Editing a nanobody against a bacterial GNAT family N-acetyltransferase

The target is a bacterial GNAT family N-acetyltransferase, or possibly one domain of it: MREGPPQEEQAAADAPALETRVDQRLCYSLSFFARGELVGRAQLHFHDQRTVDIVDLFVVPERRGRGLGKAILRHCLTVARTLGARVVTAHTAPANRPAYRLFLSLGFRPCQEEHHLELDLDRI

The starting nanobody, numbered sequentially along its chain, is: QVQLQESGGGLVQAGGSLRLSCVASGRISSDSPMVWFRQAPGKERKFVAAILGTLLIYAESVKGRFTISRDNAKNTVHLQMNSLKPEDTAVYYCHSFLDNEPDDYWGKGTQVTVSS

Predicted structure:
Amino acid sequence: MREGPPQEEQAAADAPALETRVDQRLCYSLSFFARGELVGRAQLHFHDQRTVDIVDLFVVPERRGRGLGKAILRHCLTVARTLGARVVTAHTAPANRPAYRLFLSLGFRPCQEEHHLELDLDRI
Amino acid sequence: QVQLQESGGGLVQAGGSLRLSCVASGRISSDSPMVWFRQAPGKERKFVAAILGTLLIYAESVKGRFTISRDNAKNTVHLQMNSLKPEDTAVYYCHSFLDNEPDDYWGKGTQVTVSS
Repeated sequence: MREGPPQEEQAAADAPALETRVDQRLCYSLSFFARGELVGRAQLHFHDQRTVDIVDLFVVPERRGRGLGKAILRHCLTVARTLGARVVTAHTAPANRPAYRLFLSLGFRPCQEEHHLELDLDRI
Repeated sequence: QVQLQESGGGLVQAGGSLRLSCVASGRISSDSPMVWFRQAPGKERKFVAAILGTLLIYAESVKGRFTISRDNAKNTVHLQMNSLKPEDTAVYYCHSFLDNEPDDYWGKGTQVTVSS
């Protein structure tokens, strides 16, 4: 049997109306240190060359409430911009008030849905 | 008030090496990112490598072959390009920006052509 990719089974024969598109995205994992100690993490997920999603932004519990989250988010934005991003997105519920207010404080604004926050780096 | 000027491009055979330089002037400091992008004919400009403080970032396609470095005394960044391939053929642009400012700064570019 001459076969395509190993992951292909008999799906195409059973689903005449379905179209499958596969998209691969770059992911960068960032770790933030202050005085040699880990203080936070984040991930950058590029949807294309210009659009990046900030995912899993995290400040270690013992360092919260000291402005560190804003510093970490600023650094995420600097790294994203360095990598060529012009639009940065994040997803967080308005009920998560510390995270939501943090994003708003750096110019993110809801777009279409309250959970979807967007920053246009051309407008900073 | 910020200017970036690239140099070091040229024609090289596949497997060869080139060293690009970018001299920054104006308000660019050692804390400013220095970034290389490249643009092949008919394609979008793509990220190649960056130096941001001590952080070095490379596109997967050049990792292990290209090395970015910075000479703060000369306000210059270098891109050492080894094991060059025809797909590395592009105009290479130097790029930087200042935090909290919307303006991006670009050099005029330097042509790199890798022949088979």

All structures and binding effects described here are predicted by computation, and none is measured.

The first design carries L52I+L56P+D103P. In the nanobody's CDR2, L52 rests against target T78 and L56 has no lasting contact, while D103 in CDR3 makes a backbone hydrogen bond to target R81. In the computational screen, the combination is predicted to weaken binding greatly, and the starting design stays. No reliable pose emerges. Proline restricts the backbone, so either new proline could distort its loop.

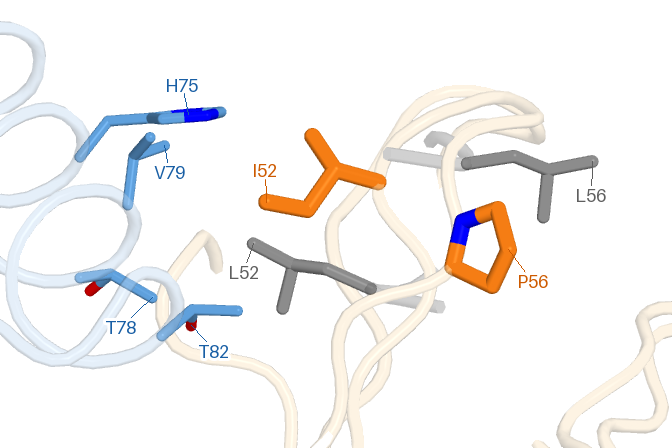
L52I and L56P are shown with old side chains in gray, new ones in orange, and target H75, T78, V79 and T82 in blue. These views use one predicted model apiece and draw its polar contacts as dashes; the text goes by what most predictions agree on, which may be fewer bonds.

Next comes P33L+A50S+F97I. P33 in CDR1 and A50 in CDR2 only graze target T82, whereas F97 in CDR3 lies against T78, R81 and T82 of a target helix. The result is modelled as a far looser binder than the start and is set aside. Its placement is uncertain. A branched isoleucine may cover the helix less well than a flat ring, though the other edits could also be responsible.

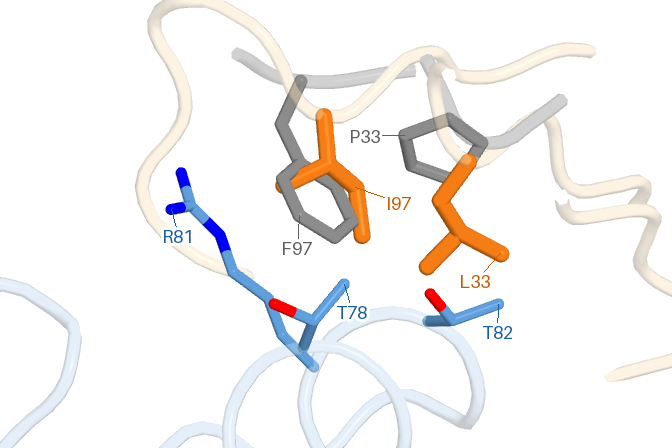
F97I and P33L are laid onto the earlier pose, beside target T78, R81 and T82.

V35Y+F97M+D99N changes the same ring, together with V35 in CDR1, which sits against target T82, and D99 in CDR3, which brushes target T78. The predicted interaction loses much strength against the start, and the edits are dropped. The model finds no dependable arrangement. Tyrosine may be too large for the space valine fills, or flexible methionine may replace the ring poorly.

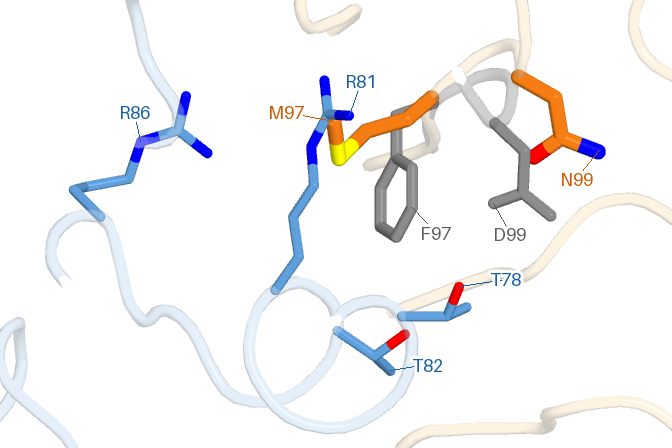
F97M and D99N are laid onto the earlier pose, beside target T78, R81, T82 and R86.

L52I+D103Q alters the leucine on target T78 and the aspartate whose backbone bonds to target R81. The pair is predicted to strengthen binding, and this becomes the best design so far. I52 meets target T78, V79 and T82, and Q103 keeps the backbone bond, although nanobody I57 eases off target L83. Isoleucine branches closer to the backbone and may fit this helix better, but its effect cannot be separated from that of D103Q.

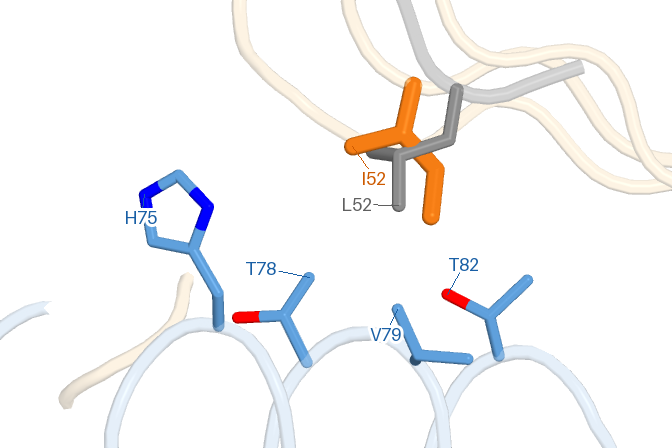
L52I is shown with target H75, T78, V79 and T82.

On this new background, I57Q+F97M replaces a CDR2 isoleucine that lightly touches target Y28, V79 and L83, along with the ring on the target helix. The variant is expected to bind far more loosely than the best design so far and is discarded. It has no trustworthy pose. Polar glutamine may suit the hydrophobic patch poorly, and the missing ring is again a suspect.

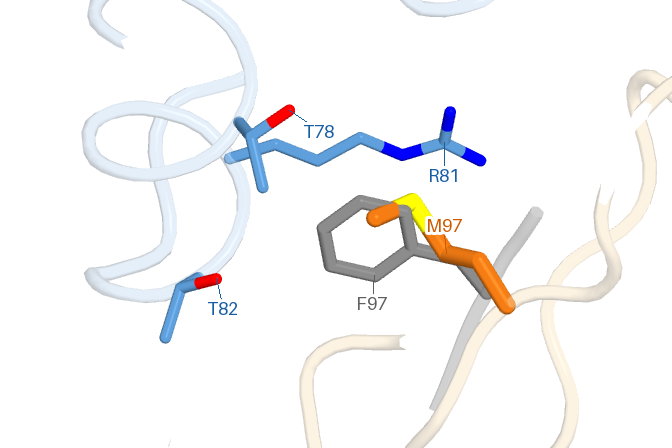
F97M is laid onto the earlier pose, beside target T78, R81 and T82.

F97L+D99G+D104S lies wholly in CDR3. Beforehand, F97 covers the helix, D99 hydrogen bonds to target T78, and D104 forms salt bridges with target R81 and R86. The computed interaction loses a great deal of strength, so none of the edits is kept. The new contacts cannot be assigned, but removing a ring and two carboxylates plausibly costs both packing and charge pairing.

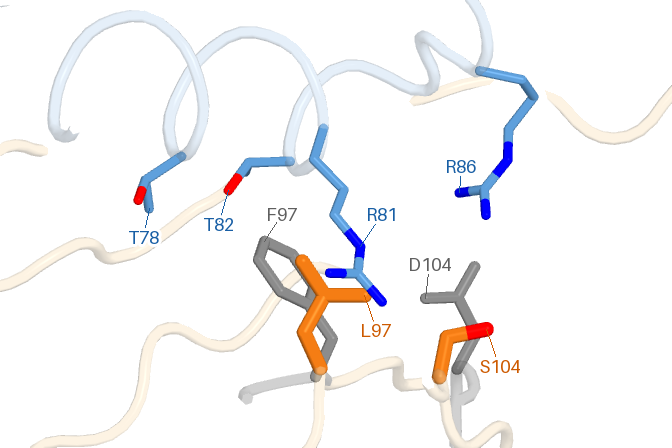
F97L and D104S are laid onto the earlier pose, beside target T78, R81, T82 and R86.

E101Y+P102Y changes two CDR3 residues that make backbone hydrogen bonds to target R81, with P102 also leaning on target D122. The screen predicts much weaker binding, and the pair is left behind. No pose is well defined. Because these bonds depend on the path of the main chain, exchanging the rigid proline and its neighbour for bulky rings may disturb the loop shape they require.

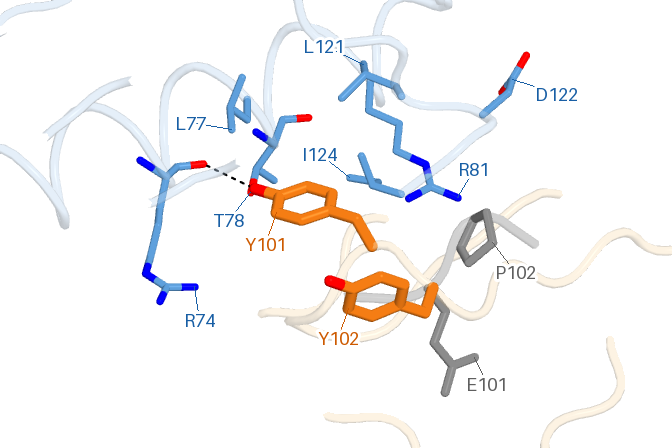
E101Y and P102Y are shown with target R74, L77, T78, R81, L121, D122 and I124.

F97Y+D104Q adds a hydroxyl to the ring on the helix and replaces the aspartate paired with target R81 and R86. The resulting nanobody is modelled as a far looser binder and is not retained. Its position on the target is unresolved. Neutral glutamine cannot form salt bridges, and the hydroxyl may be awkward to bury, so either edit could explain the loss.

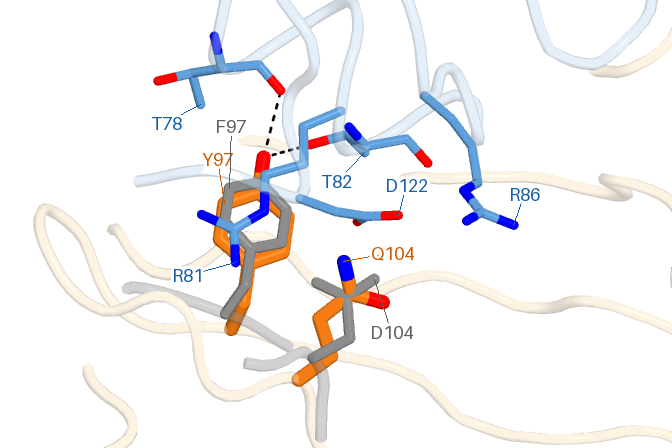
F97Y and D104Q are shown with target T78, R81, T82, R86 and D122.

S32T+D99E edits a CDR1 serine without a stable contact and the aspartate that hydrogen bonds to target T78. The predicted interaction gains strength over the best design so far, and both edits are carried forward. T32 still has no steady partner, while E99 forms a salt bridge with target R74. The extra methylene probably lets the carboxylate reach the arginine, although an indirect contribution from T32 remains possible.

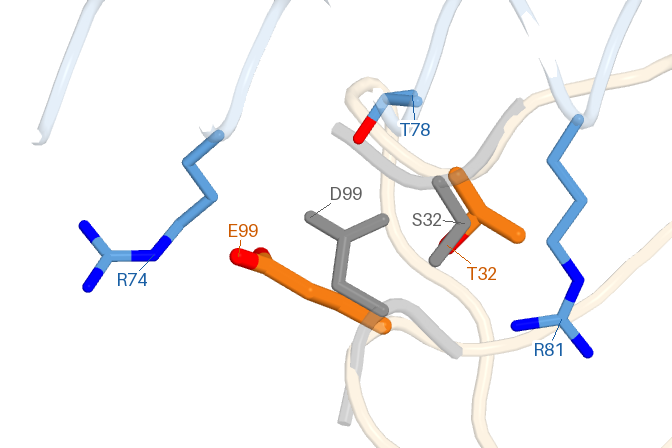
D99E and S32T are shown with target R74, T78 and R81.

M34L+V35A+N100Y follows. In CDR1, M34 has no persistent contact and V35 presses on target T82, while N100 in CDR3 skims target I124. These edits are predicted to strengthen binding, and all three join the best design so far. Y100 hydrogen bonds to target R74, A35 only grazes T82, and L34 remains without a steady partner. Nanobody P33, F37 and I52 gain packing on target T82, L83 and V79, respectively. The gain may come from the added bond, from a smaller residue 35 letting its neighbours settle closer, or from both.

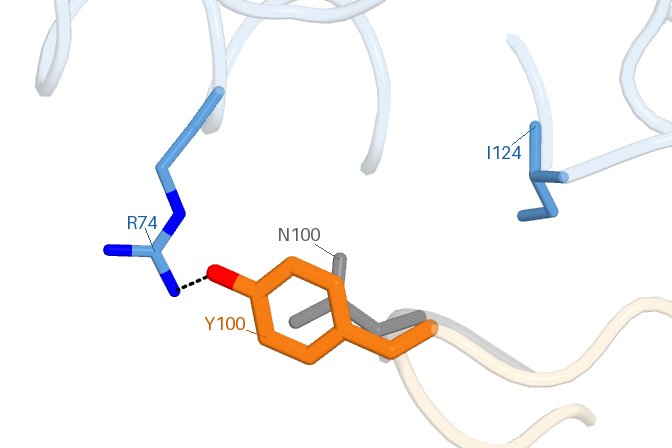
N100Y is shown with target R74 and I124.

I52L+P102T restores leucine where isoleucine spans target T78, V79 and T82, and replaces the proline that contacts target R81 and D122. The variant is computed to be a far looser binder and is set aside. The pose shifts, L52 packs only against V79 and T82, and T102 holds no stable contact. Nanobody F97 leaves target T82, and E99 and Y100 lose their bonds to target R74, although E99 and D104 gain packing against R74 and R81, respectively. Changes across CDR3 suggest that the proline organizes the loop, but I52L may contribute.

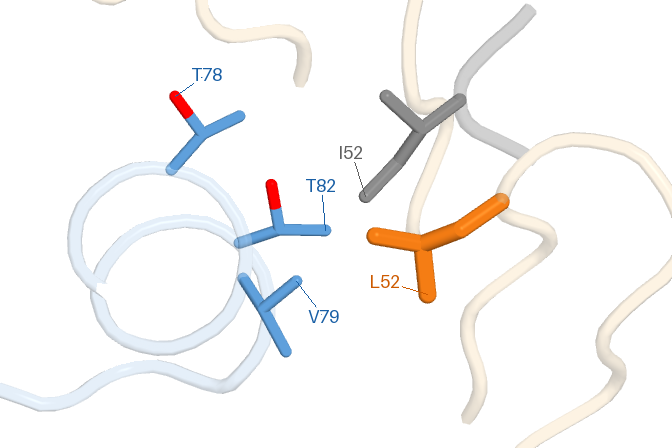
I52L is shown with target T78, V79 and T82.

L34M+D104E returns methionine to a position without a steady contact and lengthens the acid that bridges target R81 and R86. The modelled interaction loses strength against the best design so far, and neither edit is kept. M34 brushes target T82, while E104 retains both salt bridges and adds packing against R86. These contacts do not explain the decline.

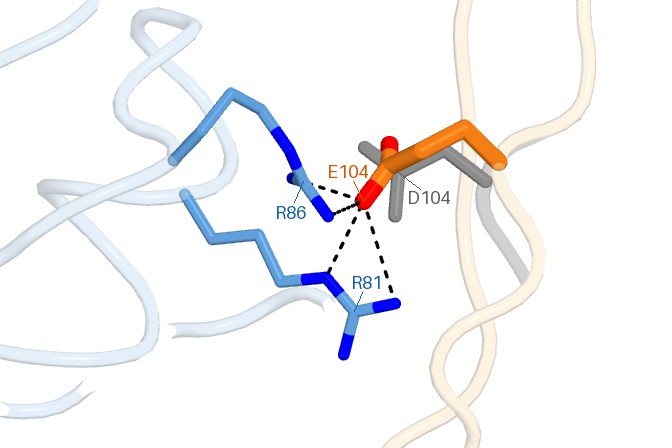
D104E is shown with target R81 and R86.

P33A+D104A trims the proline resting on target T82 and the aspartate paired with target R81 and R86. The screen predicts a large weakening of binding, and the pair is dropped. A33 still meets T82, but A104 has no lasting partner. Nanobody I52 also loses target T78, and Y100 its bond to target R74. The missing salt bridges are the likeliest cause, though D104A is not tested alone.

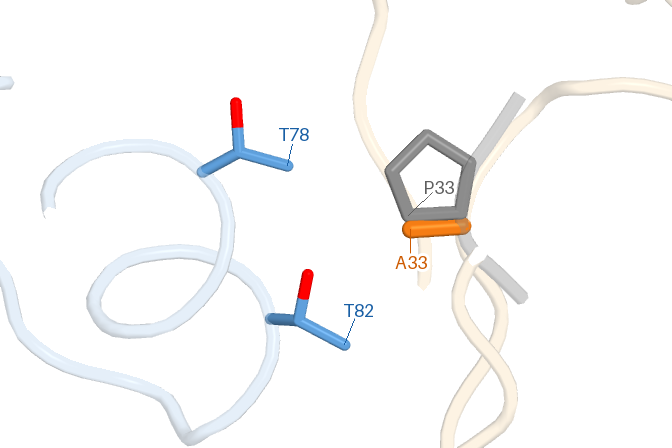
P33A is shown with target T78 and T82.

I57V+P102A shortens the isoleucine that now lies against target Y28 and L83 and replaces the proline at target R81 and D122. The result is expected to bind far more loosely and is discarded. V57 keeps both partners, whereas A102 keeps neither. In a shifted pose, nanobody F47, I52 and L55 pick up target G84, L83 and Y28, while F37, I52 and F97 give up target L83, T78 and T82, respectively. Another shift accompanying the loss of P102 supports a structural role for the proline.

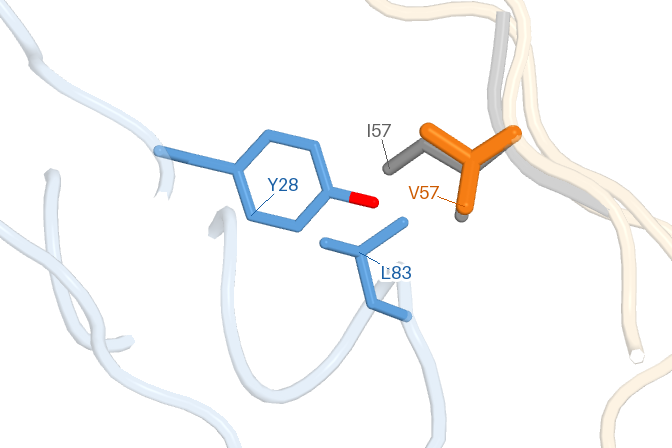
I57V is shown with target Y28 and L83, with the old binder laid onto the new pose.

F97Y+E99G changes the ring on target T78, R81 and T82 and the glutamate paired with target R74. The predicted interaction loses much of its strength, so the edits are not adopted. Y97 lies against R81 and T82 and hydrogen bonds to T82 and the backbone of T78. G99 merely grazes R81, and nanobody Y100 also lets go of R74. The new hydrogen bonds apparently fail to offset the loss at R74, and glycine may also loosen the loop.

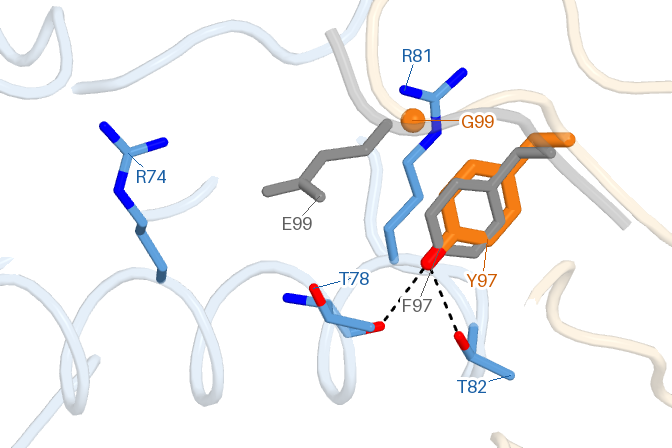
F97Y and E99G are shown with target R74, T78, R81 and T82.

Y100E+E101K replaces the tyrosine bonded to target R74 and reverses the charge of a residue whose backbone bonds to target R81. Binding is predicted to weaken greatly, and the best design so far stands. K101 keeps the backbone bond, but E100 only skims target I124, and nanobody E99 loses its salt bridge to R74. The tyrosine may help position that arginine, and a lysine may be unwelcome near so much positive charge.

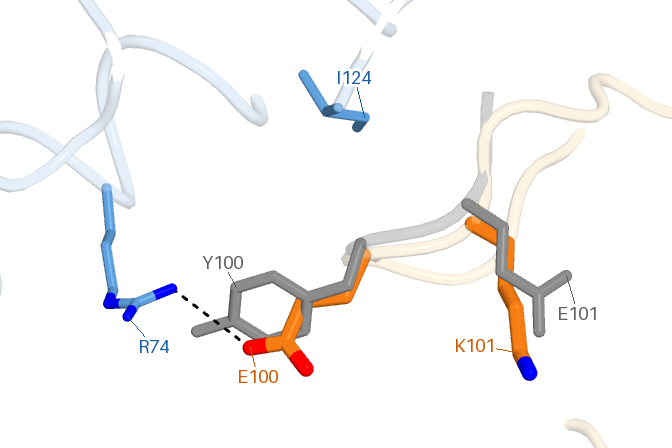
E101K and Y100E are shown with target R74 and I124.

The best design overall carries S32T+M34L+V35A+L52I+D99E+N100Y+D103Q and is predicted to bind far better than the start, with a confidently modelled interface. Its sequence is: QVQLQESGGGLVQAGGSLRLSCVASGRISSDTPLAWFRQAPGKERKFVAAIIGTLLIYAESVKGRFTISRDNAKNTVHLQMNSLKPEDTAVYYCHSFLEYEPQDYWGKGTQVTVSS

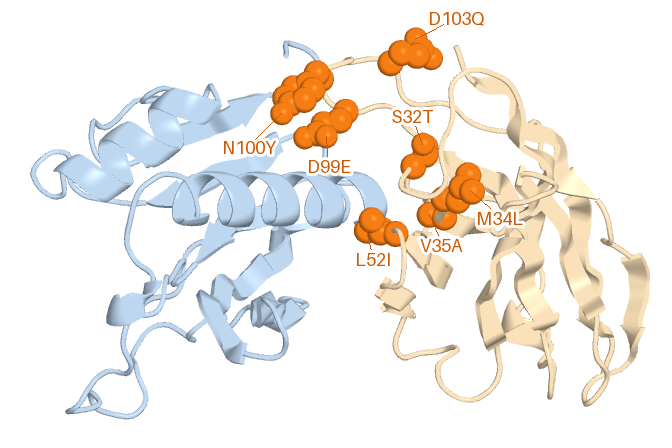
The final complex is shown with the target in pale blue, the nanobody in pale orange, and side chains that differ from the start as orange spheres.

The predictions favor a binder that covers the target helix at T78, V79, T82 and L83 with closely fitting nonpolar side chains. Nanobody I52 and F97 carry this packing, together with P33, and a small alanine is accommodated at position 35. Hydrophobic I57 extends the patch to target Y28. In the unedited framework, F37 and F47 rest on target L83, and E44 hydrogen bonds to target Q49.

Around that patch, the predictions favor a CDR3 that engages the target's arginines: the long acid E99 and the hydrogen-bonding Y100 for R74, the short acid D104 for R81 and R86, and the backbone of E101 and P102 for R81. They disfavor designs that replace F97 or P102, neutralize position 104, give up the bonds to R74, or add prolines at positions 56 and 103. Since every design combines edits, each preference for a single position remains an inference.